Mutating a nanobody against a DUF2769 domain protein

A tryptophan stands out at this site on a DUF2769 domain-containing protein from Myxococcales, contacted by both CDR2 and CDR3 of the starting nanobody. All structures and effects here come from comparing computer predictions, and none has been measured.

Target: MAKVEFTLENIKRCQCGSCPVYLSSACAKGKNASIDWSSGKLPPAKVIEGIYCAEAVGKSRCDDLDSTLSCNCPTCPVWEECGLNETHYCIRGAAK

Starting nanobody: QVQLQESGGGLVQTGGSLRLSCKASGRTFSLAAMAWSRQAPGKQREFVASILLSFRVTYYSGSVKGRFTVSRDNAKETVYLQMNDLKPEDSAVYYCAANDEFEDLFDLGNYDYWGRGTQVTVSS

Numbering runs sequentially along each chain, without an antibody scheme. The tryptophan is the target's W37, and the binder's L52, F55, V57 and F102 lie against it. Each step is compared with the working design, the best so far, and every mutation is in the binder.

1. What does F29Y do to predicted binding? Nothing notable. This CDR1 ring only grazes the target's K12 and R13, with or without a hydroxyl. The binder's K76 gains a hydrogen bond to K12's backbone, to no evident benefit, and F29 stays.

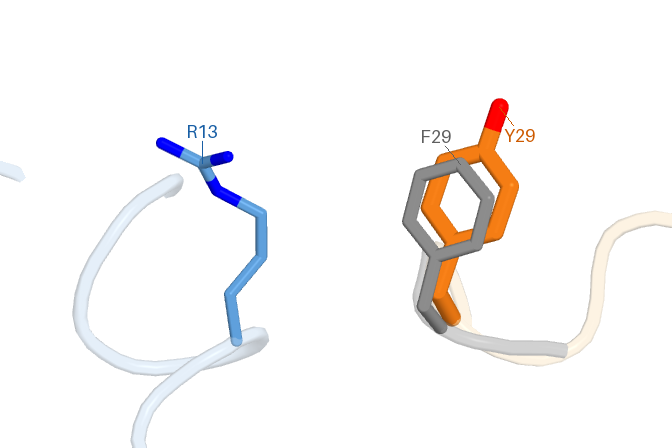
F29Y beside the target's R13, with the old side chain gray, the new one orange and target residues blue. Here and below, any dashes link polar atoms that lie close in one sampled model; the discussion ignores those that don't recur across predictions.

2. Would L52V be a step backward? No, a predicted step forward, and it joins the working design. Both side chains rest against the target's W37 from CDR2, and the backbone of the binder's L105 now hydrogen-bonds to the target's S38. The shorter valine may let the loops settle better around the tryptophan.

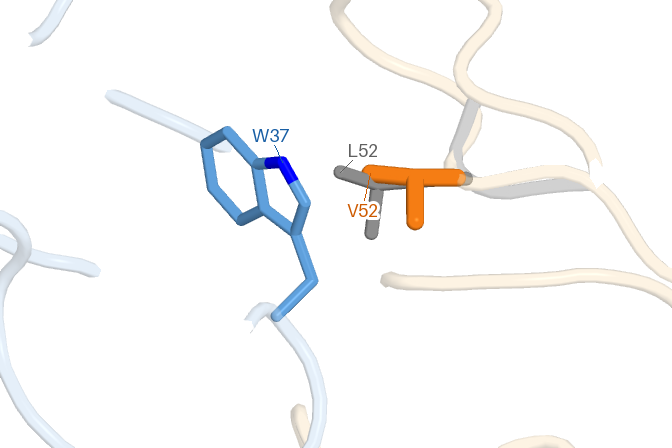
L52V next to the target's W37.

3. If we make F29Y/E101D, do we lose predicted affinity? No, it holds, and the working design is unchanged. Y29 just brushes the target's R13, while neither acid at CDR3 position 101 keeps hold of the target.

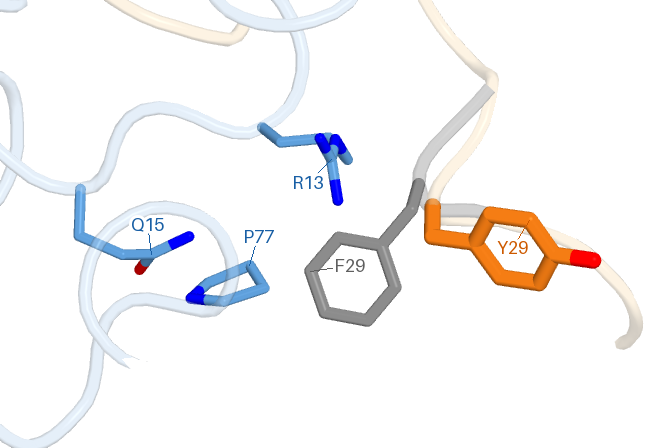
F29Y with the target's R13, Q15 and P77.

4. What does F29D/S54R do to modelled binding? It weakens it sharply, and the pair is dropped. In CDR2, S54 hydrogen-bonds to the backbone of the target's I11 and K12. Arginine keeps the K12 bond but loses I11, and lays a long, positive side chain against a lysine. That looks unfavorable, though D29 also loses its light contacts and the binder's L105 its bond to S38.

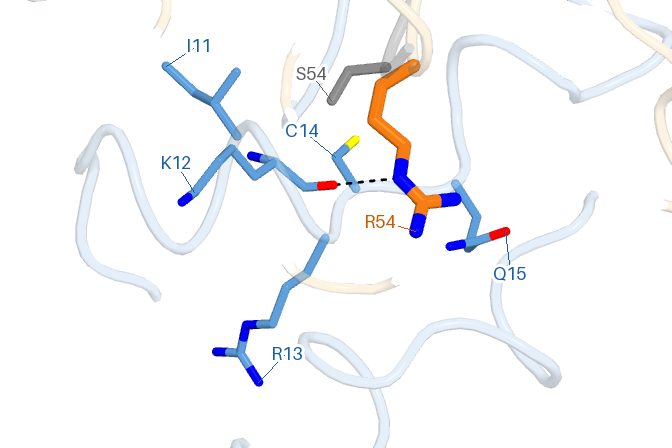
S54R beside the target's stretch from I11 to Q15.

5. Would F29R/L105S set the binder back? No, in the prediction it is more like standing still, so neither is kept. R29 reaches the target's P77, while S105 in CDR3 gives up the backbone bond to S38. Either these changes offset each other or both matter little.

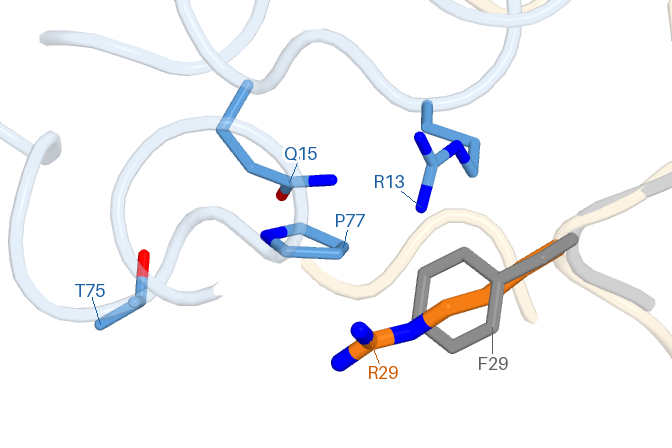
F29R near the target's R13, Q15, T75 and P77.

6. If we make E101D alone, does predicted affinity fall? No, it is maintained, and E101 stays. Neither acid makes a lasting contact with the target, so shortening it has little to disturb.

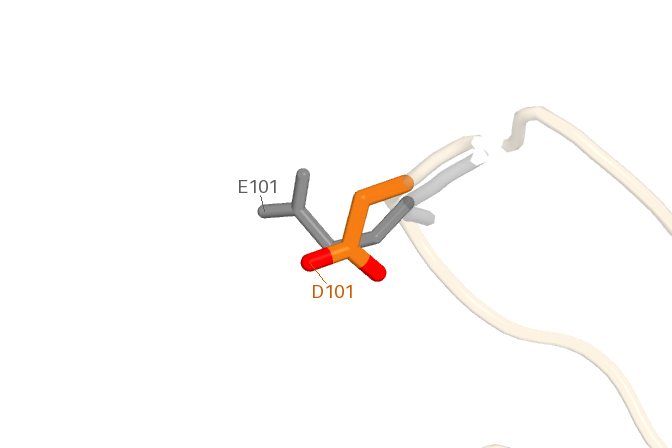
E101D, with no target residue near enough to draw.

7. What does F102D do to predicted binding? It weakens it severely and is rejected. F102, in CDR3, nestles among the target's L8, I11, K12 and W37, and shares a backbone hydrogen bond with G40. With aspartate, the binder cannot be placed reliably. A small, charged group is probably a poor substitute for a ring in these greasy surroundings.

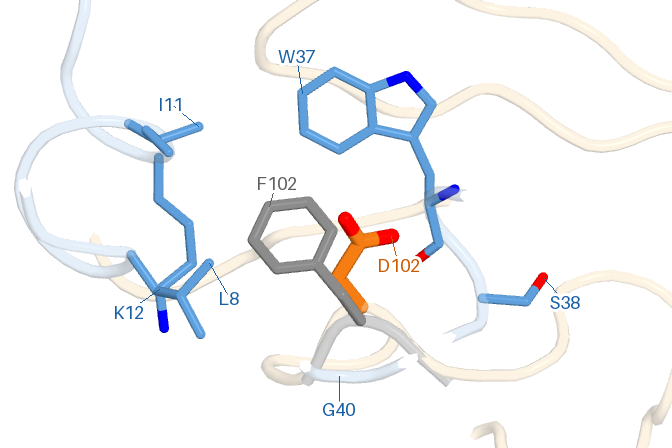
F102D laid onto the earlier design's pose, among the target's L8, I11, K12, W37, S38 and G40.

8. Would Y59W/F102L be a step backward? Yes, modelled binding worsens greatly, and both are discarded. W59 in CDR2 leans on the target's W37, which tyrosine only skimmed. L102 retains W37 and the G40 bond but loses L8, I11 and K12, and the binder's L105 loses its bond to S38. Leucine may fill too little of the ring's space, though W59 could share the blame.

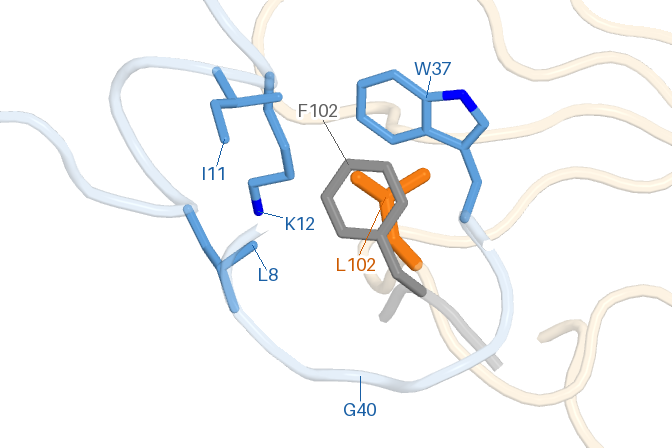
F102L among the target's L8, I11, K12, W37 and G40.

9. If we make F106R, do we lose predicted affinity? No, it stays level, and F106 remains. This CDR3 position does not engage the target with either residue, which likely explains why it tolerates a charge.

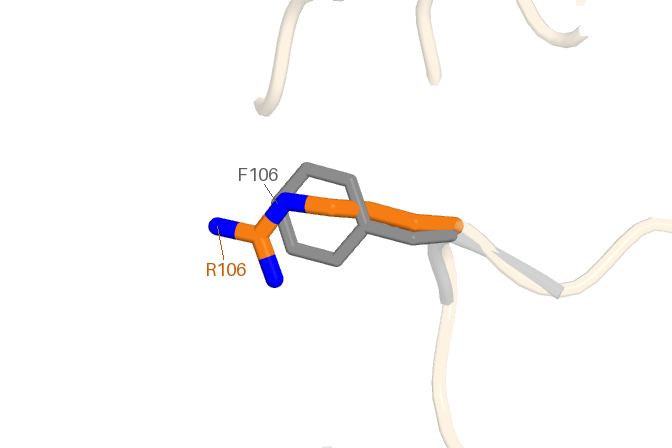
F106R, with no target residue close enough to show.

10. What does V52S/E103D do to computed binding? It weakens it drastically, leaving no trustworthy pose, and is not adopted. V52 had supplied a nonpolar surface for the target's W37, and E103 in CDR3 a backbone bond to S38. Polar serine may suit the tryptophan poorly, but the two effects cannot be separated.

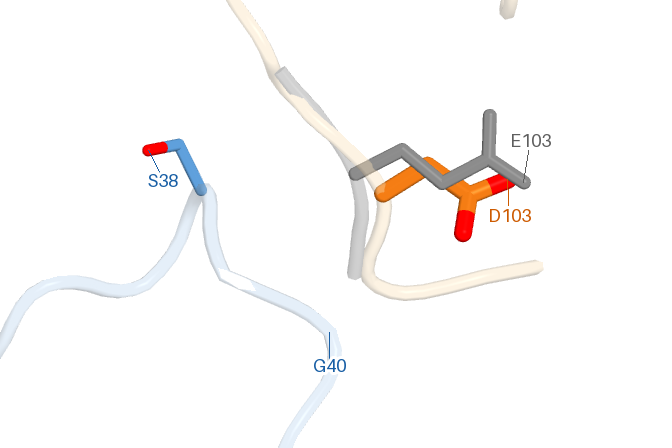
E103D near the target's S38 and G40.

11. Would V57I cost the binder ground? No, predicted binding barely moves, and valine stays. Isoleucine covers the same target residues from CDR2, namely N32, A33 and W37, while the binder's F55 slips off C14. There seems to be room for the extra carbon, but no reward.

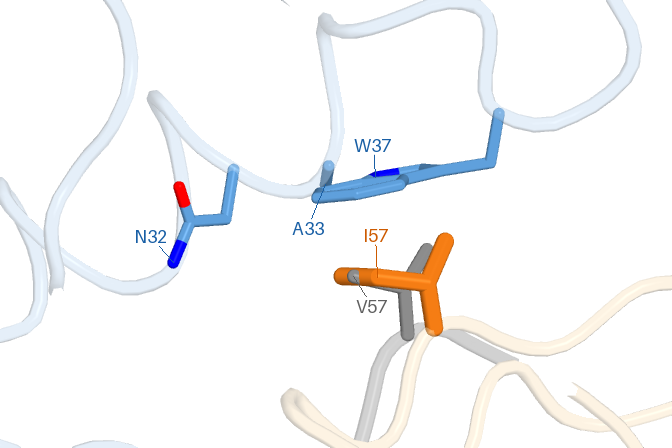
V57I against the target's N32, A33 and W37.

12. If we make F29D alone, do we lose predicted affinity? No, it is preserved, and the working design stands. Aspartate still brushes the target's R13. This points to S54R as the main cause of the loss in step 4.

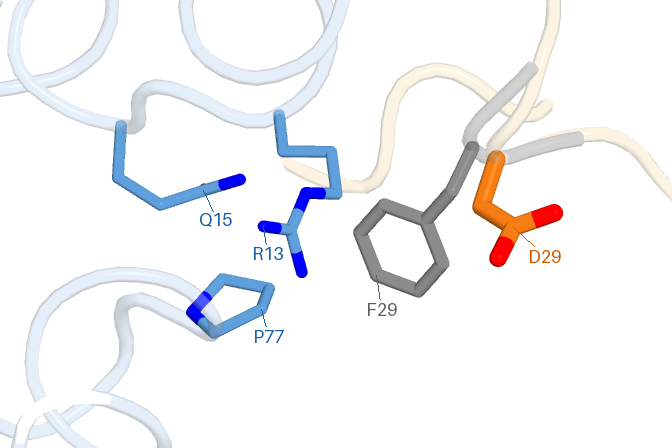
F29D near the target's R13, Q15 and P77.

13. What does Y59P/F102Y do to modelled binding? It weakens it, so both are set aside. P59 loses the light touch on the target's I35 and W37. Y102 keeps most of phenylalanine's contacts but loses I11, and the binder's F55 leaves C14. The hydroxyl may fit badly, or proline may distort CDR2.

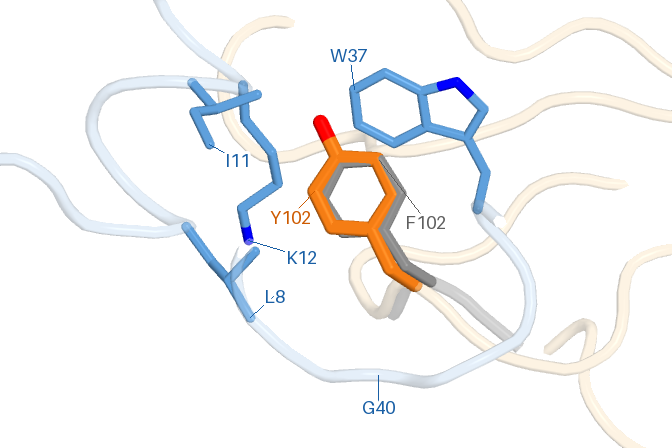
F102Y among the target's L8, I11, K12, W37 and G40.

14. Would F55Y/F102L be a step backward? Yes, predicted binding worsens, and neither is kept. F55 in CDR2 sits among the target's C14, G17, Y22, N32, W37, I48 and G50. Tyrosine retains only G17 and W37 of these, and turns to I11, taking over the backbone hydrogen bond from the binder's S54. L102 touches just W37. A new bond from the binder's Y59 to W37's backbone apparently cannot repay so much lost packing.

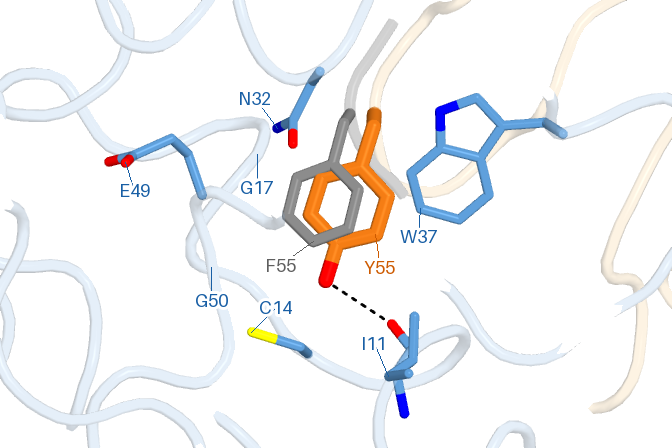
F55Y with target residues including I11, C14, G17, N32 and W37.

15. If we make F55I/F102M, do we lose predicted affinity? Yes, it falls steeply, and the pair is dropped. Both rings flanking the target's W37 are gone, and no dependable complex emerges. Hydrophobic character without the flat aromatic shape seems insufficient at one or both positions.

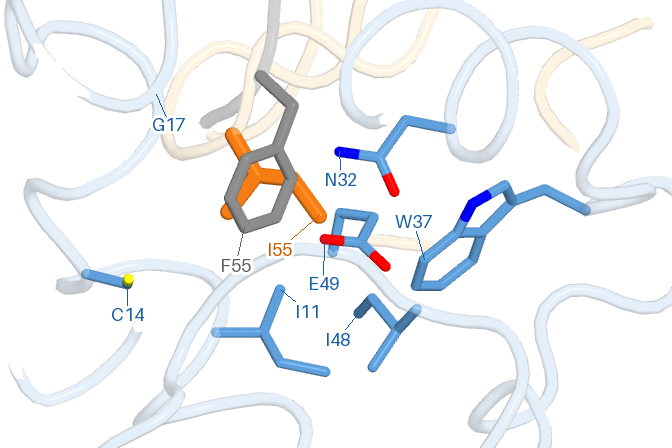
F55I with target residues including C14, G17, N32, W37 and I48.

16. What does R56G/E103G do to predicted binding? It strengthens it, and both enter the working design. G56 in CDR2 gives up arginine's bond to the backbone of the target's G17, which the binder's framework R72 picks up. G103 trades the S38 bond for faint contact with W37 and S38. The binder's S54 now rests against K12 instead of bonding to it, and F102 loses its G40 bond. These contacts do not explain the gain, though glycine may let either loop relax.

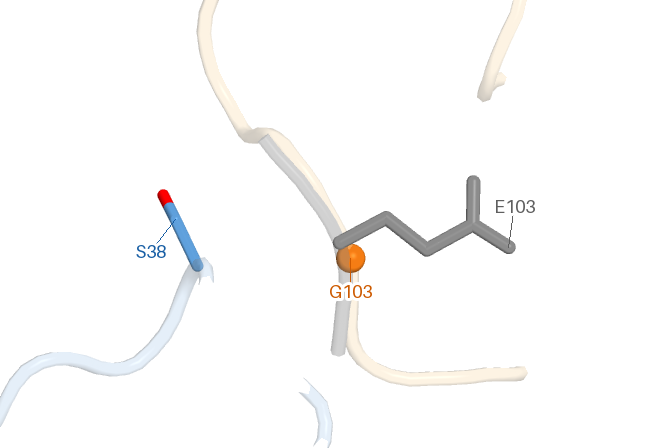
E103G beside the target's S38.

17. Would F29Y/N99K be a step backward? No, modelled binding improves, and both are carried forward. F29 by now lies against the target's P77, and tyrosine adds R13. Position 99 in CDR3 stays clear of the target, yet the binder's E101 gains a salt bridge to K12, D104 a backbone bond to S38, and L105 contact with S38. K99 may reshape the loop, but the earlier neutral F29Y had a different background, so the credit remains unassigned.

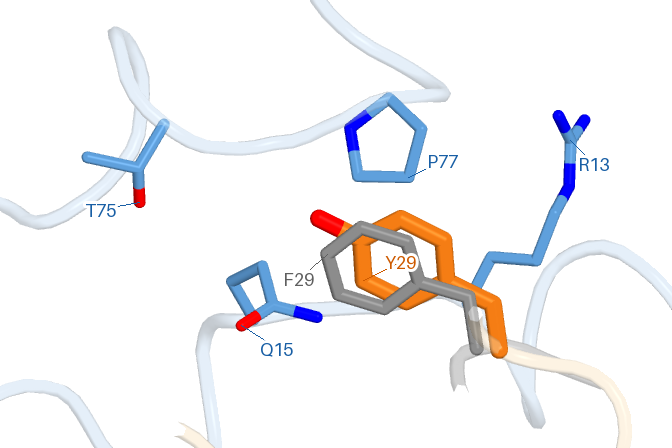
F29Y with the target's R13, Q15, T75 and P77.

18. If we make V52L/S54K, do we lose predicted affinity? Yes, a great deal, and neither is kept. L52 still meets the target's W37, but K54 loses the I11 bond and lies against K12. The binder's F55 shifts from C14 and Y22 toward I11, and Y29 leaves P77. As in step 4, a long, positive residue at 54 looks ill suited, although undoing L52V may contribute.

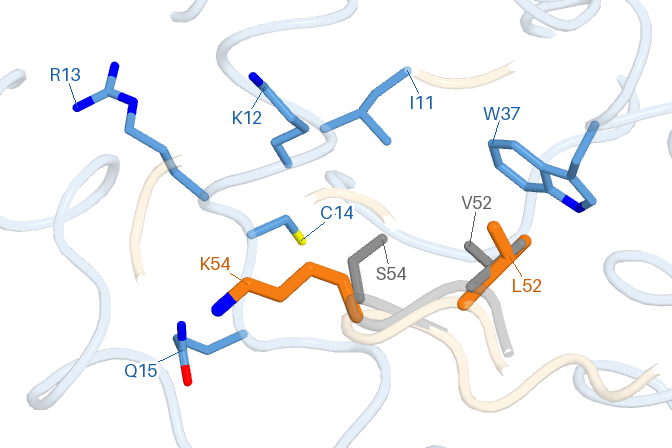
S54K and V52L with the target's I11 to Q15 and W37.

The best design is that of step 17, carrying F29Y/L52V/R56G/N99K/E103G. It is predicted to bind far better than the start, with a confidently modelled interface.

Final nanobody: QVQLQESGGGLVQTGGSLRLSCKASGRTYSLAAMAWSRQAPGKQREFVASIVLSFGVTYYSGSVKGRFTVSRDNAKETVYLQMNDLKPEDSAVYYCAAKDEFGDLFDLGNYDYWGRGTQVTVSS

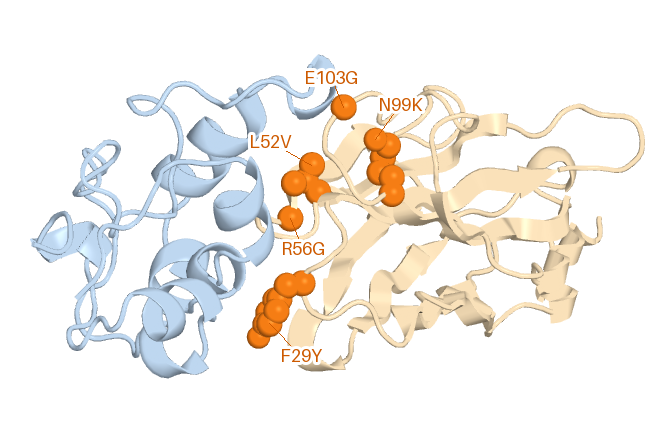
The final complex, with the target pale blue, the binder pale orange and side chains that differ from the start as orange spheres.

What does this target want from a binder? The predictions favor nonpolar side chains around its W37: phenylalanine at binder positions 55 and 102, valine at 52, and valine or isoleucine at 57. They favor a small hydrogen-bonding serine at 54, against the target's I11 backbone. Glycines at 56 and 103 help as a pair, as do Y29 and K99, which come with an E101 salt bridge to the target's K12. Positions 29 and 106 tolerate varied chemistry. The predictions argue against a charge like aspartate at 102, long basic residues at 54, and giving up either phenylalanine, though most of those changes were tested alongside a second mutation.